The chemical problem at this site is how to cover nonpolar side chains while satisfying the polar groups scattered among them. The target is a PqqD family peptide modification chaperone from Lactobacillales, and the surface in question runs from helices across a loop to strands, mixing aromatic and aliphatic residues with charges and exposed backbone. All the structures and binding outcomes here come from computation, and none has been measured.

The target sequence is: MNLKIYVKDINVRVRKFRDDYYLLANGKTYLLNYLGAVVLKYINTDIDIKDLVFKIKSVFSEQSEETIESDIQAFITFLLDEEVIIEDE

The starting binder is an antibody Fv: VH: QVQLVQSGAEVKKPGASVKVSCKASGYTFTDYDINWMRQAPGQGLEWMGWIDAEDGDTTYADKFQGRVTFTLDTSISTAYMELSRLRSDDTAVYYCARMRRPPSTALDYWGQGTLVTVSS VL: DVVMTQSPLSLPVTLGQPASISCRSSQSFLEKFFQVFLHWYLQKPGQSPQLLIYLVSNRASGVPDRFSGSGSGTDFTLKISRVEAEDVGVYYCMQGFAGRFTFGQGTKLEIK

Predicted complex (target, then binder):
């Protein structure tokens, strides 16, 4: 799955305050962990999910790539369900 | 010392509106958001929404959307909650509370409460 | 919306004994990607609520160390290691996911 097929909805903003990342979407404010901020950074970029997992696995070397990929897919599903991201086309 | 002092108790008829004030002191008013809660007699706390004291942006709980309005007068460090089209089940103690900005978001100081009684 | 379910709703306790209050959310907060906003408040008889624990486990200023909070996923717990007479009141958890807050139903702690 390539993340280029997703785009953040027009009302979505990601902002950094000190060491924290804020996702502002559809009247809601989410505070992201590092992994959440990284995944959102790569939305609408030409990267396959497996390549993204490879980039971040050194930070989370205690987990299998399969587990990390599954967790990212669950997060993307959540973002789609909340209309934070949509399929571009 | 941080204080939130609310306006006095009110008795209203169904269909009327009520406006509760919340005057802040002991801190920089625009550095914290104001949340509004209510508590019906013998029941638990219910969140109504919040207002950003710096820019006036509001978030309303879905249950109150369309009936509640939050406003500010920053020149007197005061927040207001107005609830319209009152019903008997709006009888409650209404609280304001100061919210730390993210990431904390805790309600660290509360007003004394304002009893609003709606009777037919 | 997220529903917070507290148990027990009524908690009679003998002075000096431990107490434990559970708070369960209706949805996971996806804590690998989001920080968890869960706070505890105490409303003593005839008073406004007061902040007790913020961000799951941090005691608010002036809160005795006999109070502790813990939890992850959907399950969160407030513990009192030794209950004192001043601890009587109603305890509420509150979640703040997505900038929208929800209280649990409350747990009434009484000395028996």
């Amino acid at each position: 799955m390539n993340l280029k097929i997703y785009v953040k909805d027009i009302n979505v903003r990601v902002r950094k305050f000190r060491d924290d990342y804020y996702l502002l979407a559809n009247g809601k404010t989410y505070l992201l962990n590092y992994l959440g901020a990284v995944v959102l950074k790569y939305i609408n970029t030409d990267i396959d999910i497996k390549d993204l997992v490879f980039k971040i696995k050194s930070v989370f070397s205690e987990q299998s790539e399969e587990t990390i990929e599954s967790d990212i897919q669950a997060f993307i599903t959540f973002l789609l369900d909340e209309e934070v991201i949509i399929e571009d086309e | 010392q941080v204080q939130l002092v609310q306006s006095g108790a009110e008795v209203k008829k169904p269909g009327a509106s009520v406006k509760v004030s919340c005057k802040a002191s002991g801190y920089t008013f625009t550095d914290y958001d104001i949340n509004w809660m209510r508590q019906a007699p013998g029941q638990g706390l219910e969140w109504m929404g919040w207002i950003d004291a710096e820019d006036g942006d509001t978030t309303y709980a879905d249950k109150f959307q369309g009936r509640v309005t939050f406003t500010l007068d920053t020149s007197i460090s005061t927040a207001y909650m107005e609830l319209s089209r009152l019903r008997s089940d709006d009888t409650a103690v209404y609280y304001c509370a100061r919210m730390r900005r993210p990431p904390s978001t805790a309600l660290d100081y509360w007003g004394q409460g304002t009893l609003v009684t709606v009777s037919s | 919306d997220v529903v917070m379910t507290q148990s027990p709703l009524s908690l009679p306790v003998t002075l000096g004994q431990p107490a434990s209050i559970s708070c369960r959310s209706s949805q996971s907060f996806l804590e690998k990607f989001f920080q968890v906003f869960l706070h505890w408040y105490l409303q003593k008889p005839g008073q406004s609520p007061q902040l007790l624990i913020y961000l799951v486990s941090n005691r608010a200023s002036g809160v005795p160390d006999r109070f502790s909070g813990s939890g992850s996923g959907t399950d969160f717990t407030l513990k009192i290691s030794r209950v004192e007479a001043e601890d009587v009141g109603v305890y509420y958890c509150m979640q703040g996911f997505a900038g929208r807050f929800t209280f649990g139903q409350g747990t009434k702690l009484e000395i028996k």

Binder residues carry H: or L: for the heavy or light chain, and target residues have no prefix. Numbering is sequential along each chain and follows no antibody scheme. In the starting model, CDR-L1 reaches the helices and the adjoining strand, CDR-L3 lies along Lys28 to Tyr30, and CDR-H3 touches Tyr22. Each trial mutates the current lead, which is initially this design.

Trial 1 is L:Phe33→Gly. The phenylalanine packs against Leu35, Gly36, Asp71, Ile72 and Phe75, and its backbone hydrogen-bonds to that of Asn33. The variant's engagement with the target is predicted to fade. No reliable pose emerges, but removing the ring presumably leaves this patch of helical surface uncovered.

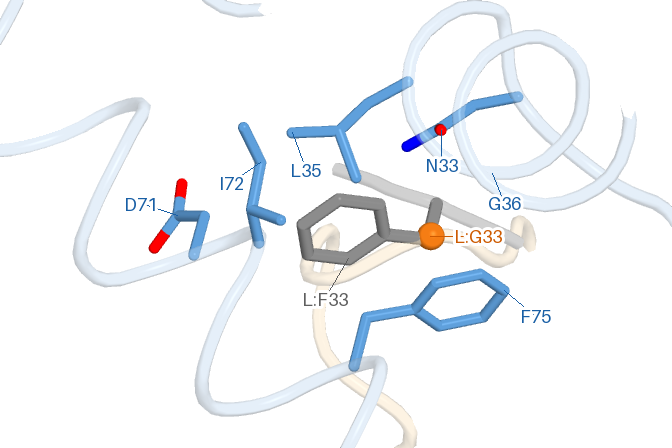
L:Phe33→Gly beside Leu35, Ile72 and Phe75, with the old side chain in gray, the new residue in orange and target residues in blue. Dashes in these pictures mark polar contacts in a single prediction; the text follows the consensus of the predictions, so the two can differ.

Trial 2, L:Phe34→Tyr, adds a hydroxyl to the neighboring ring, which sits among Tyr30, Leu32, Phe75 and Phe78. Predicted affinity falls sharply relative to the current lead. The complex cannot be placed with confidence; one plausible reading is that these largely nonpolar surroundings offer the hydroxyl neither room nor a good partner.

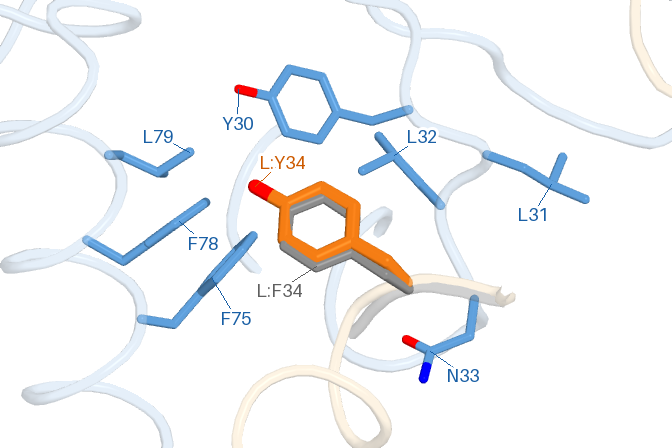
L:Phe34→Tyr among Tyr30, Leu32, Phe75 and Phe78.

Trial 3, L:Phe33→Leu, puts an aliphatic side chain where the ring meets Leu35, Gly36, Ile72 and Phe75. The modelled association is strongly disfavored relative to the current lead. The geometry is uncertain, but hydrophobicity alone seems insufficient here. Nothing in the contacts explains why leucine costs more than glycine.

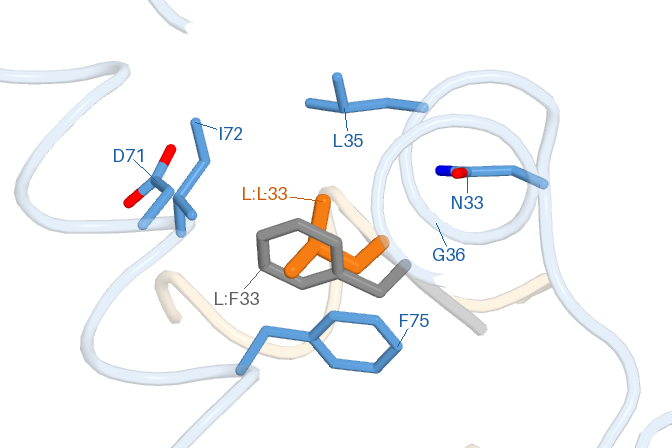
L:Phe33→Leu with Leu35, Gly36, Ile72 and Phe75.

Trial 4 is L:Phe34→Arg, replacing the ring that lies against Tyr30, Leu32, Phe75 and Phe78. The mutation is expected to make the Fv bind far worse. There is no dependable pose to inspect, though burying a charge among these residues would probably carry a heavy desolvation cost.

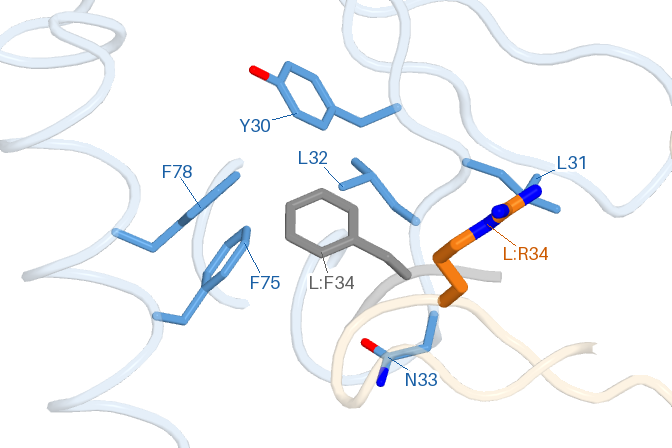
L:Phe34→Arg with Tyr30, Leu32, Phe75 and Phe78.

Trial 5 moves to CDR-L3 with L:Ala98→Val, where the alanine rests against Lys28 and Tyr30. Engagement is predicted to weaken, so the starting design remains the current lead. The variant's placement is unresolved, but a branched side chain may be too bulky so close to the target's strand.

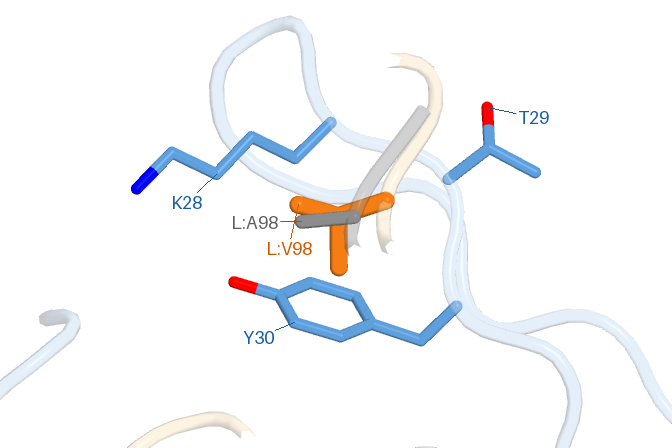
L:Ala98→Val laid onto the earlier design's pose, beside Lys28, Thr29 and Tyr30.

Trial 6 is L:Phe37→Val, at a CDR-L1 position whose ring packs against Leu31. Computed affinity rises substantially, and the variant becomes the current lead. Valine only grazes Leu31, so direct contact does not account for the gain. Perhaps the larger ring hinders the seating of the loop, and trimming it lets the neighbors fit better.

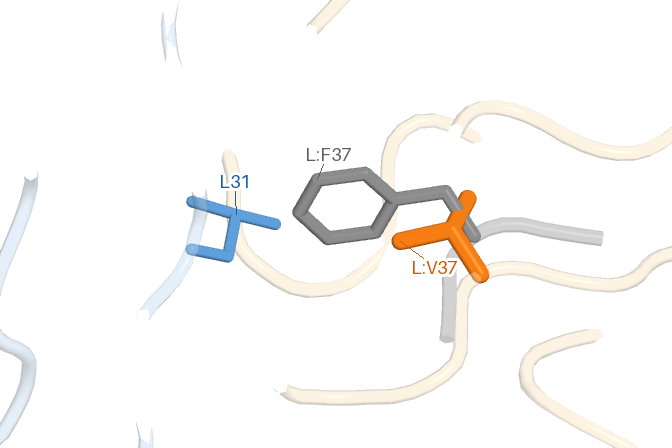
L:Phe37→Val next to Leu31.

Trial 7, with L:Val37 now carried forward, is L:Phe34→Ser. The outgoing ring still contacts Tyr30, Leu32, Phe75 and Phe78. Predicted association is heavily disfavored against the current lead. No convincing arrangement is found, and a small polar residue probably cannot supply the lost packing.

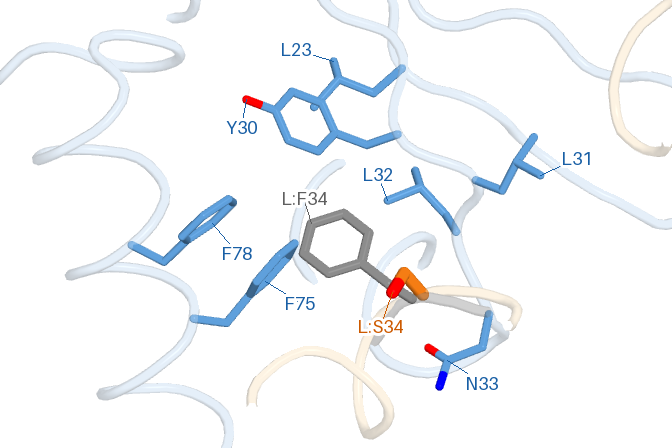
L:Phe34→Ser with Leu23, Tyr30, Leu32, Phe75 and Phe78.

Trial 8, L:Phe34→Trp, presents a larger aromatic to the same cluster of Tyr30, Leu32, Phe75 and Phe78. The Fv is predicted to bind much worse. Tryptophan keeps those partners and reaches Leu79, while L:Lys32 picks up Phe60. However, L:Leu30 leaves Phe78, and L:Gln35 loses its hydrogen bond to the Leu32 backbone. The indole appears to fit only by disturbing the rest of the loop.

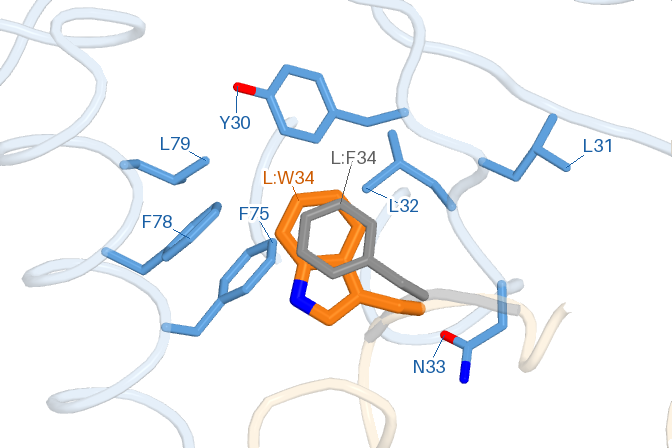
L:Phe34→Trp with Tyr30, Leu32, Phe75, Phe78 and Leu79.

Trial 9 is L:Lys32→Pro. The lysine lies against Asp71 and forms a salt bridge with it, hydrogen-bonds to Gln63, and bonds to Asn33 through its backbone. Modelled engagement remains about steady, and the current lead keeps its lysine. Proline gives up the polar interactions and packs against Leu35 and Asp71, while the L:Phe34 backbone gains a hydrogen bond to Asn33. Either these changes compensate, or the salt bridge contributes little, as is common near solvent.

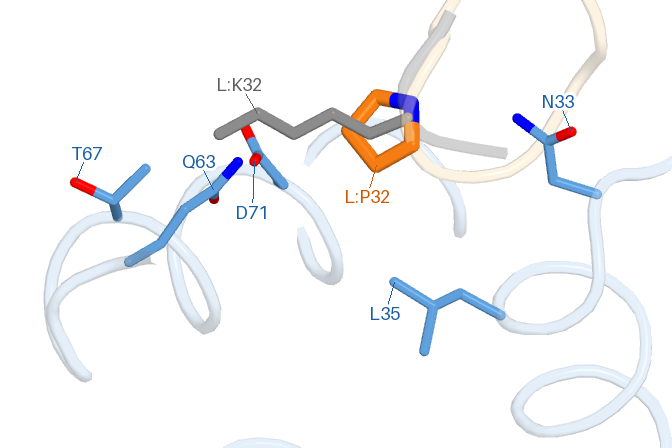
L:Lys32→Pro with Asn33, Leu35, Gln63 and Asp71.

Trial 10, L:Leu30→Val, shortens a CDR-L1 side chain that leans on Phe78. Predicted affinity drops steeply relative to the current lead. Valine still touches Phe78, and L:Phe29 gains contact with Ala74, but the backbone hydrogen bond from L:Glu31 to Asn33 disappears. Branching closer to the main chain may shift the loop, which would make a conservative-looking mutation costly.

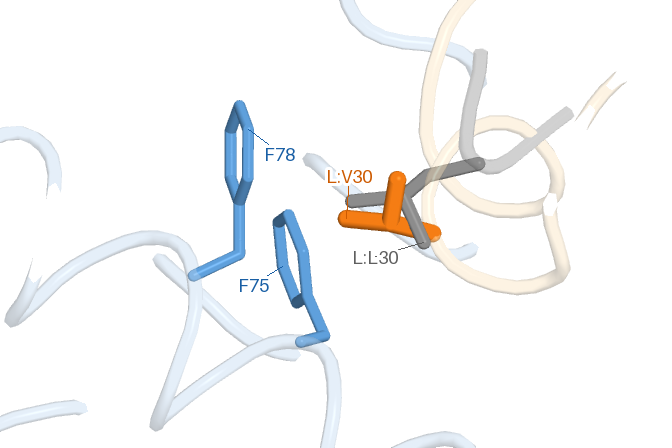
L:Leu30→Val beside Phe75 and Phe78.

Trial 11 is L:Phe33→Arg. In the current lead, this ring touches Val39 as well as Leu35, Gly36, Asp71, Ile72 and Phe75. Computed association is strongly disfavored, and the model settles on no trustworthy pose. Asp71 might seem a natural partner for arginine, but the surroundings are mostly nonpolar and probably suit a flexible, charged chain poorly.

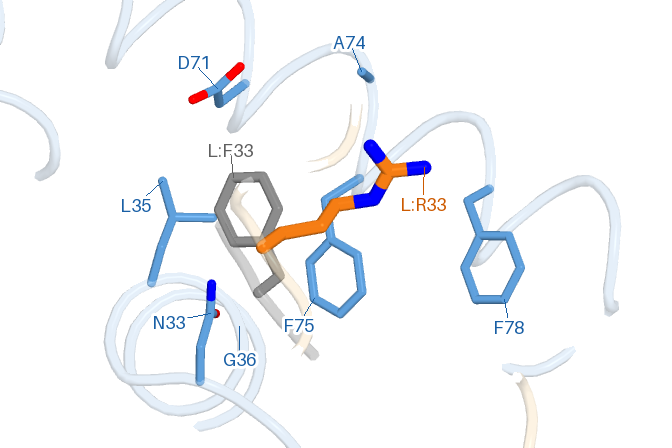
L:Phe33→Arg with Leu35, Gly36, Asp71 and Phe75.

Trial 12 is L:Gln35→Met. The glutamine hydrogen-bonds to Asp20 and the Leu32 backbone, pairs its own backbone with that of Leu31, and packs against Leu31 and Asn33. The mutation is expected to make binding far weaker. Methionine keeps the Leu31 interactions but loses the others, and L:Arg100 now sits near the similarly charged Lys28. The likely problem is that a thioether cannot reproduce the hydrogen bonding of an amide.

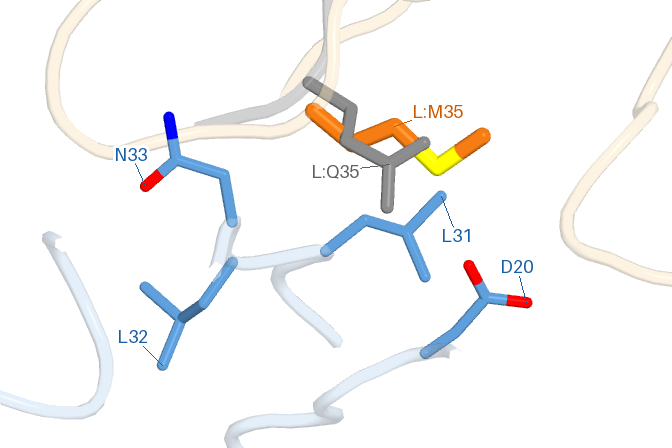
L:Gln35→Met with Asp20, Leu31, Leu32 and Asn33.

Trial 13, L:Phe33→Ile, substitutes a β-branched side chain for the ring lodged among Leu35, Gly36, Val39, Asp71, Ile72 and Phe75. Predicted engagement fades markedly. Isoleucine preserves the backbone bond to Asn33 but packs only against Phe75. New contacts elsewhere, H:Arg101 with Phe17 and a backbone bond between L:Ala98 and Thr29, do not make up the difference. Taken with leucine, this suggests that the ring's reach and flat shape matter.

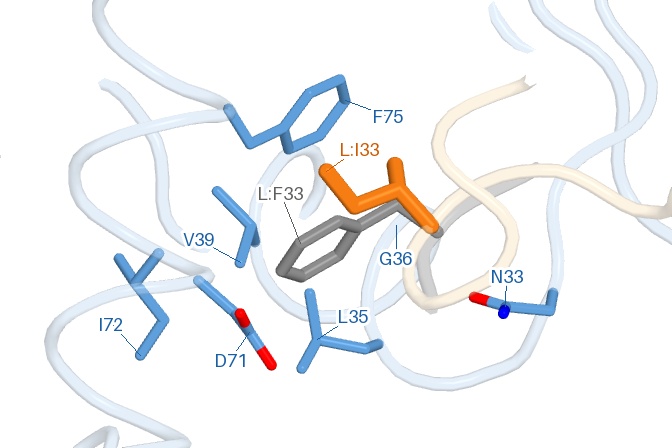
L:Phe33→Ile with Asn33, Leu35, Val39, Ile72 and Phe75.

Trial 14, L:Ala98→Gly, removes the methyl group from the residue touching Lys28 and Tyr30. Predicted affinity rises, and the glycine joins L:Val37 in the current lead. The alanine's packing gives way to a main-chain hydrogen bond with the Thr29 backbone, and L:Arg100 now packs against Lys28. Glycine's small size and flexibility probably let CDR-L3 pair more closely with the strand, consistent with the penalty for valine.

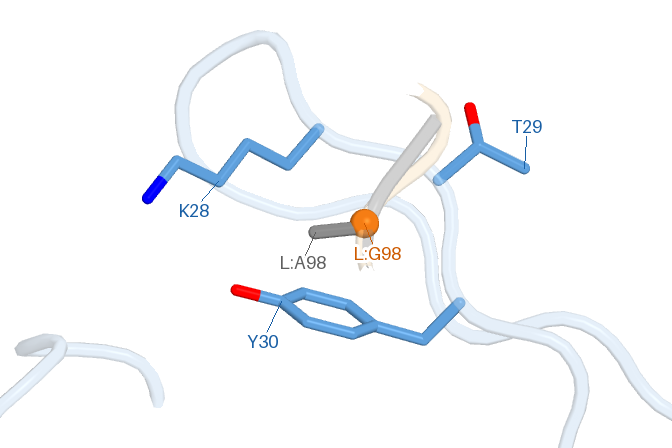
L:Ala98→Gly beside Lys28, Thr29 and Tyr30.

Trial 15 applies L:Gln35→Met to this new background, where the glutamine still bonds to Asp20 and the backbones of Leu31 and Leu32. Modelled association is again heavily disfavored relative to the current lead. Methionine retains only the Leu31 interactions. Elsewhere, H:Pro103 meets Phe17, L:Val37 meets Leu31, and L:Arg100 leaves Lys28. The peripheral changes differ from those in trial 12 while the same hydrogen bonds vanish, which strengthens the case for the amide.

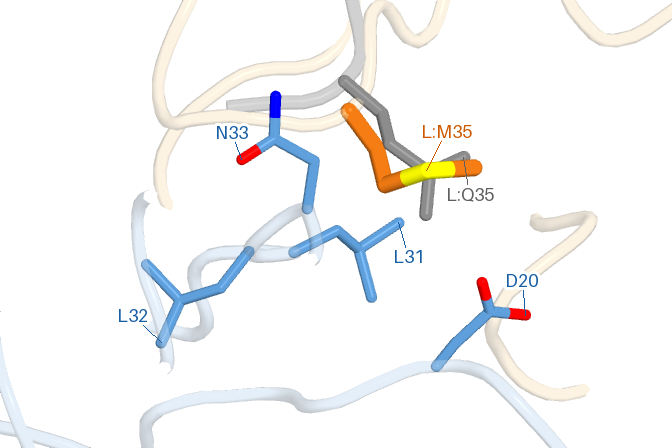
L:Gln35→Met among Asp20, Leu31, Leu32 and Asn33.

Trial 16 is L:Phe34→Pro, exchanging the ring that spans Tyr30, Leu32, Phe75 and Phe78. The Fv is predicted to bind far worse, with no well-defined pose. Proline presumably forfeits the aromatic packing, and it may also distort a stretch whose flanking residues both make backbone bonds to the target.

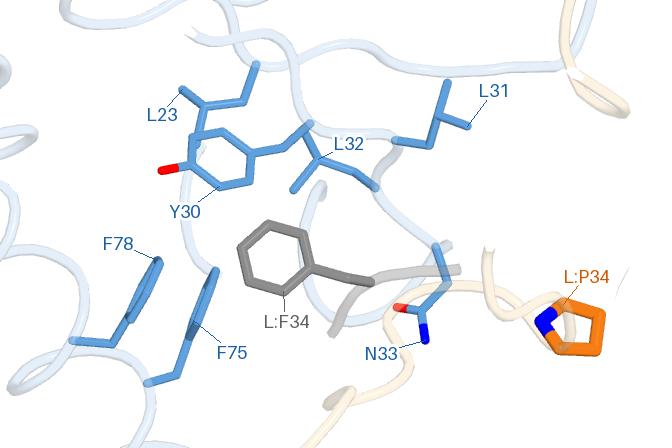
L:Phe34→Pro laid onto the earlier design's pose, with Tyr30, Leu32, Phe75 and Phe78.

Trial 17 is H:Pro102→Tyr in CDR-H3, where the proline rests on Tyr22. Engagement is predicted to intensify, and the mutation is kept. Tyrosine maintains the Tyr22 contact and extends to Phe17, although L:Arg100 no longer packs against Lys28. The gain plausibly comes from covering more of the aromatic surface on the strands.

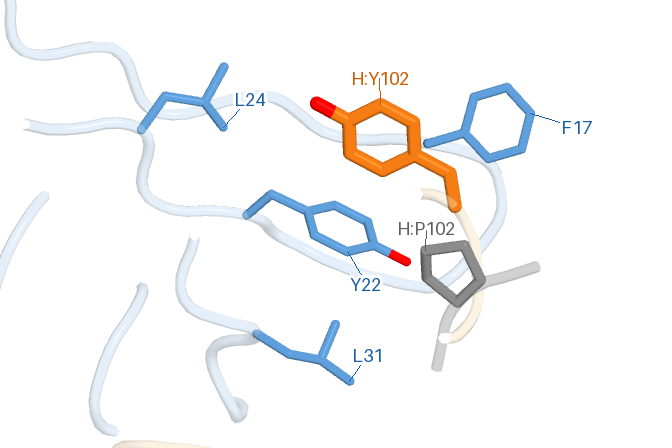
H:Pro102→Tyr with Phe17, Tyr22, Leu24 and Leu31.

The best design overall combines L:Phe37→Val, L:Ala98→Gly and H:Pro102→Tyr. Its interface is modelled with confidence, and it is predicted to bind far better than the starting Fv.

Its sequence is: VH: QVQLVQSGAEVKKPGASVKVSCKASGYTFTDYDINWMRQAPGQGLEWMGWIDAEDGDTTYADKFQGRVTFTLDTSISTAYMELSRLRSDDTAVYYCARMRRYPSTALDYWGQGTLVTVSS VL: DVVMTQSPLSLPVTLGQPASISCRSSQSFLEKFFQVVLHWYLQKPGQSPQLLIYLVSNRASGVPDRFSGSGSGTDFTLKISRVEAEDVGVYYCMQGFGGRFTFGQGTKLEIK

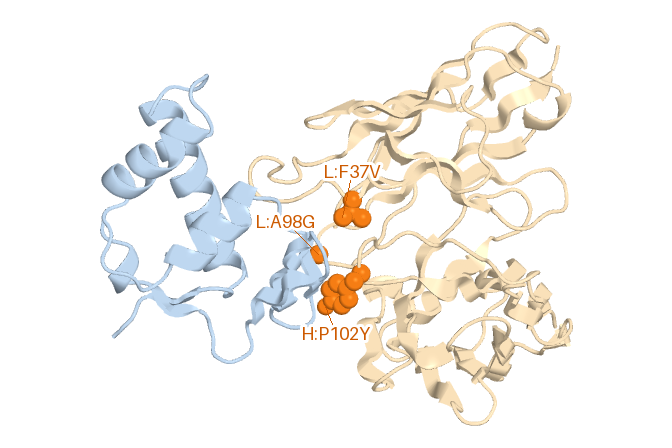
The whole final complex, with the target in pale blue, the binder in pale orange and the side chains that differ from the start as orange spheres.

What the predictions favor against this target is a closely fitted CDR-L1. They call for phenylalanine at L:33, against the helical surface around Leu35, Ile72 and Phe75, and at L:34, among Tyr30, Leu32, Phe75 and Phe78. Every replacement tried at either position fares worse, including tyrosine and tryptophan at L:34. They also prefer the amide of L:Gln35, bonded to Asp20 and the Leu32 backbone, over methionine, and leucine over valine at L:30. The L:Lys32 salt bridge appears negotiable, at least in exchange for proline.

Around that core, the predictions favor valine over phenylalanine at L:37, glycine at L:98 so that it can join L:Gly99 in pairing with the Thr29 backbone, and tyrosine at H:102 to cover Phe17 and Tyr22. They argue against bulk at L:37 and L:98, against charge or altered shape at the central phenylalanines, and against accepting new peripheral contacts at the expense of the core's packing and hydrogen bonds.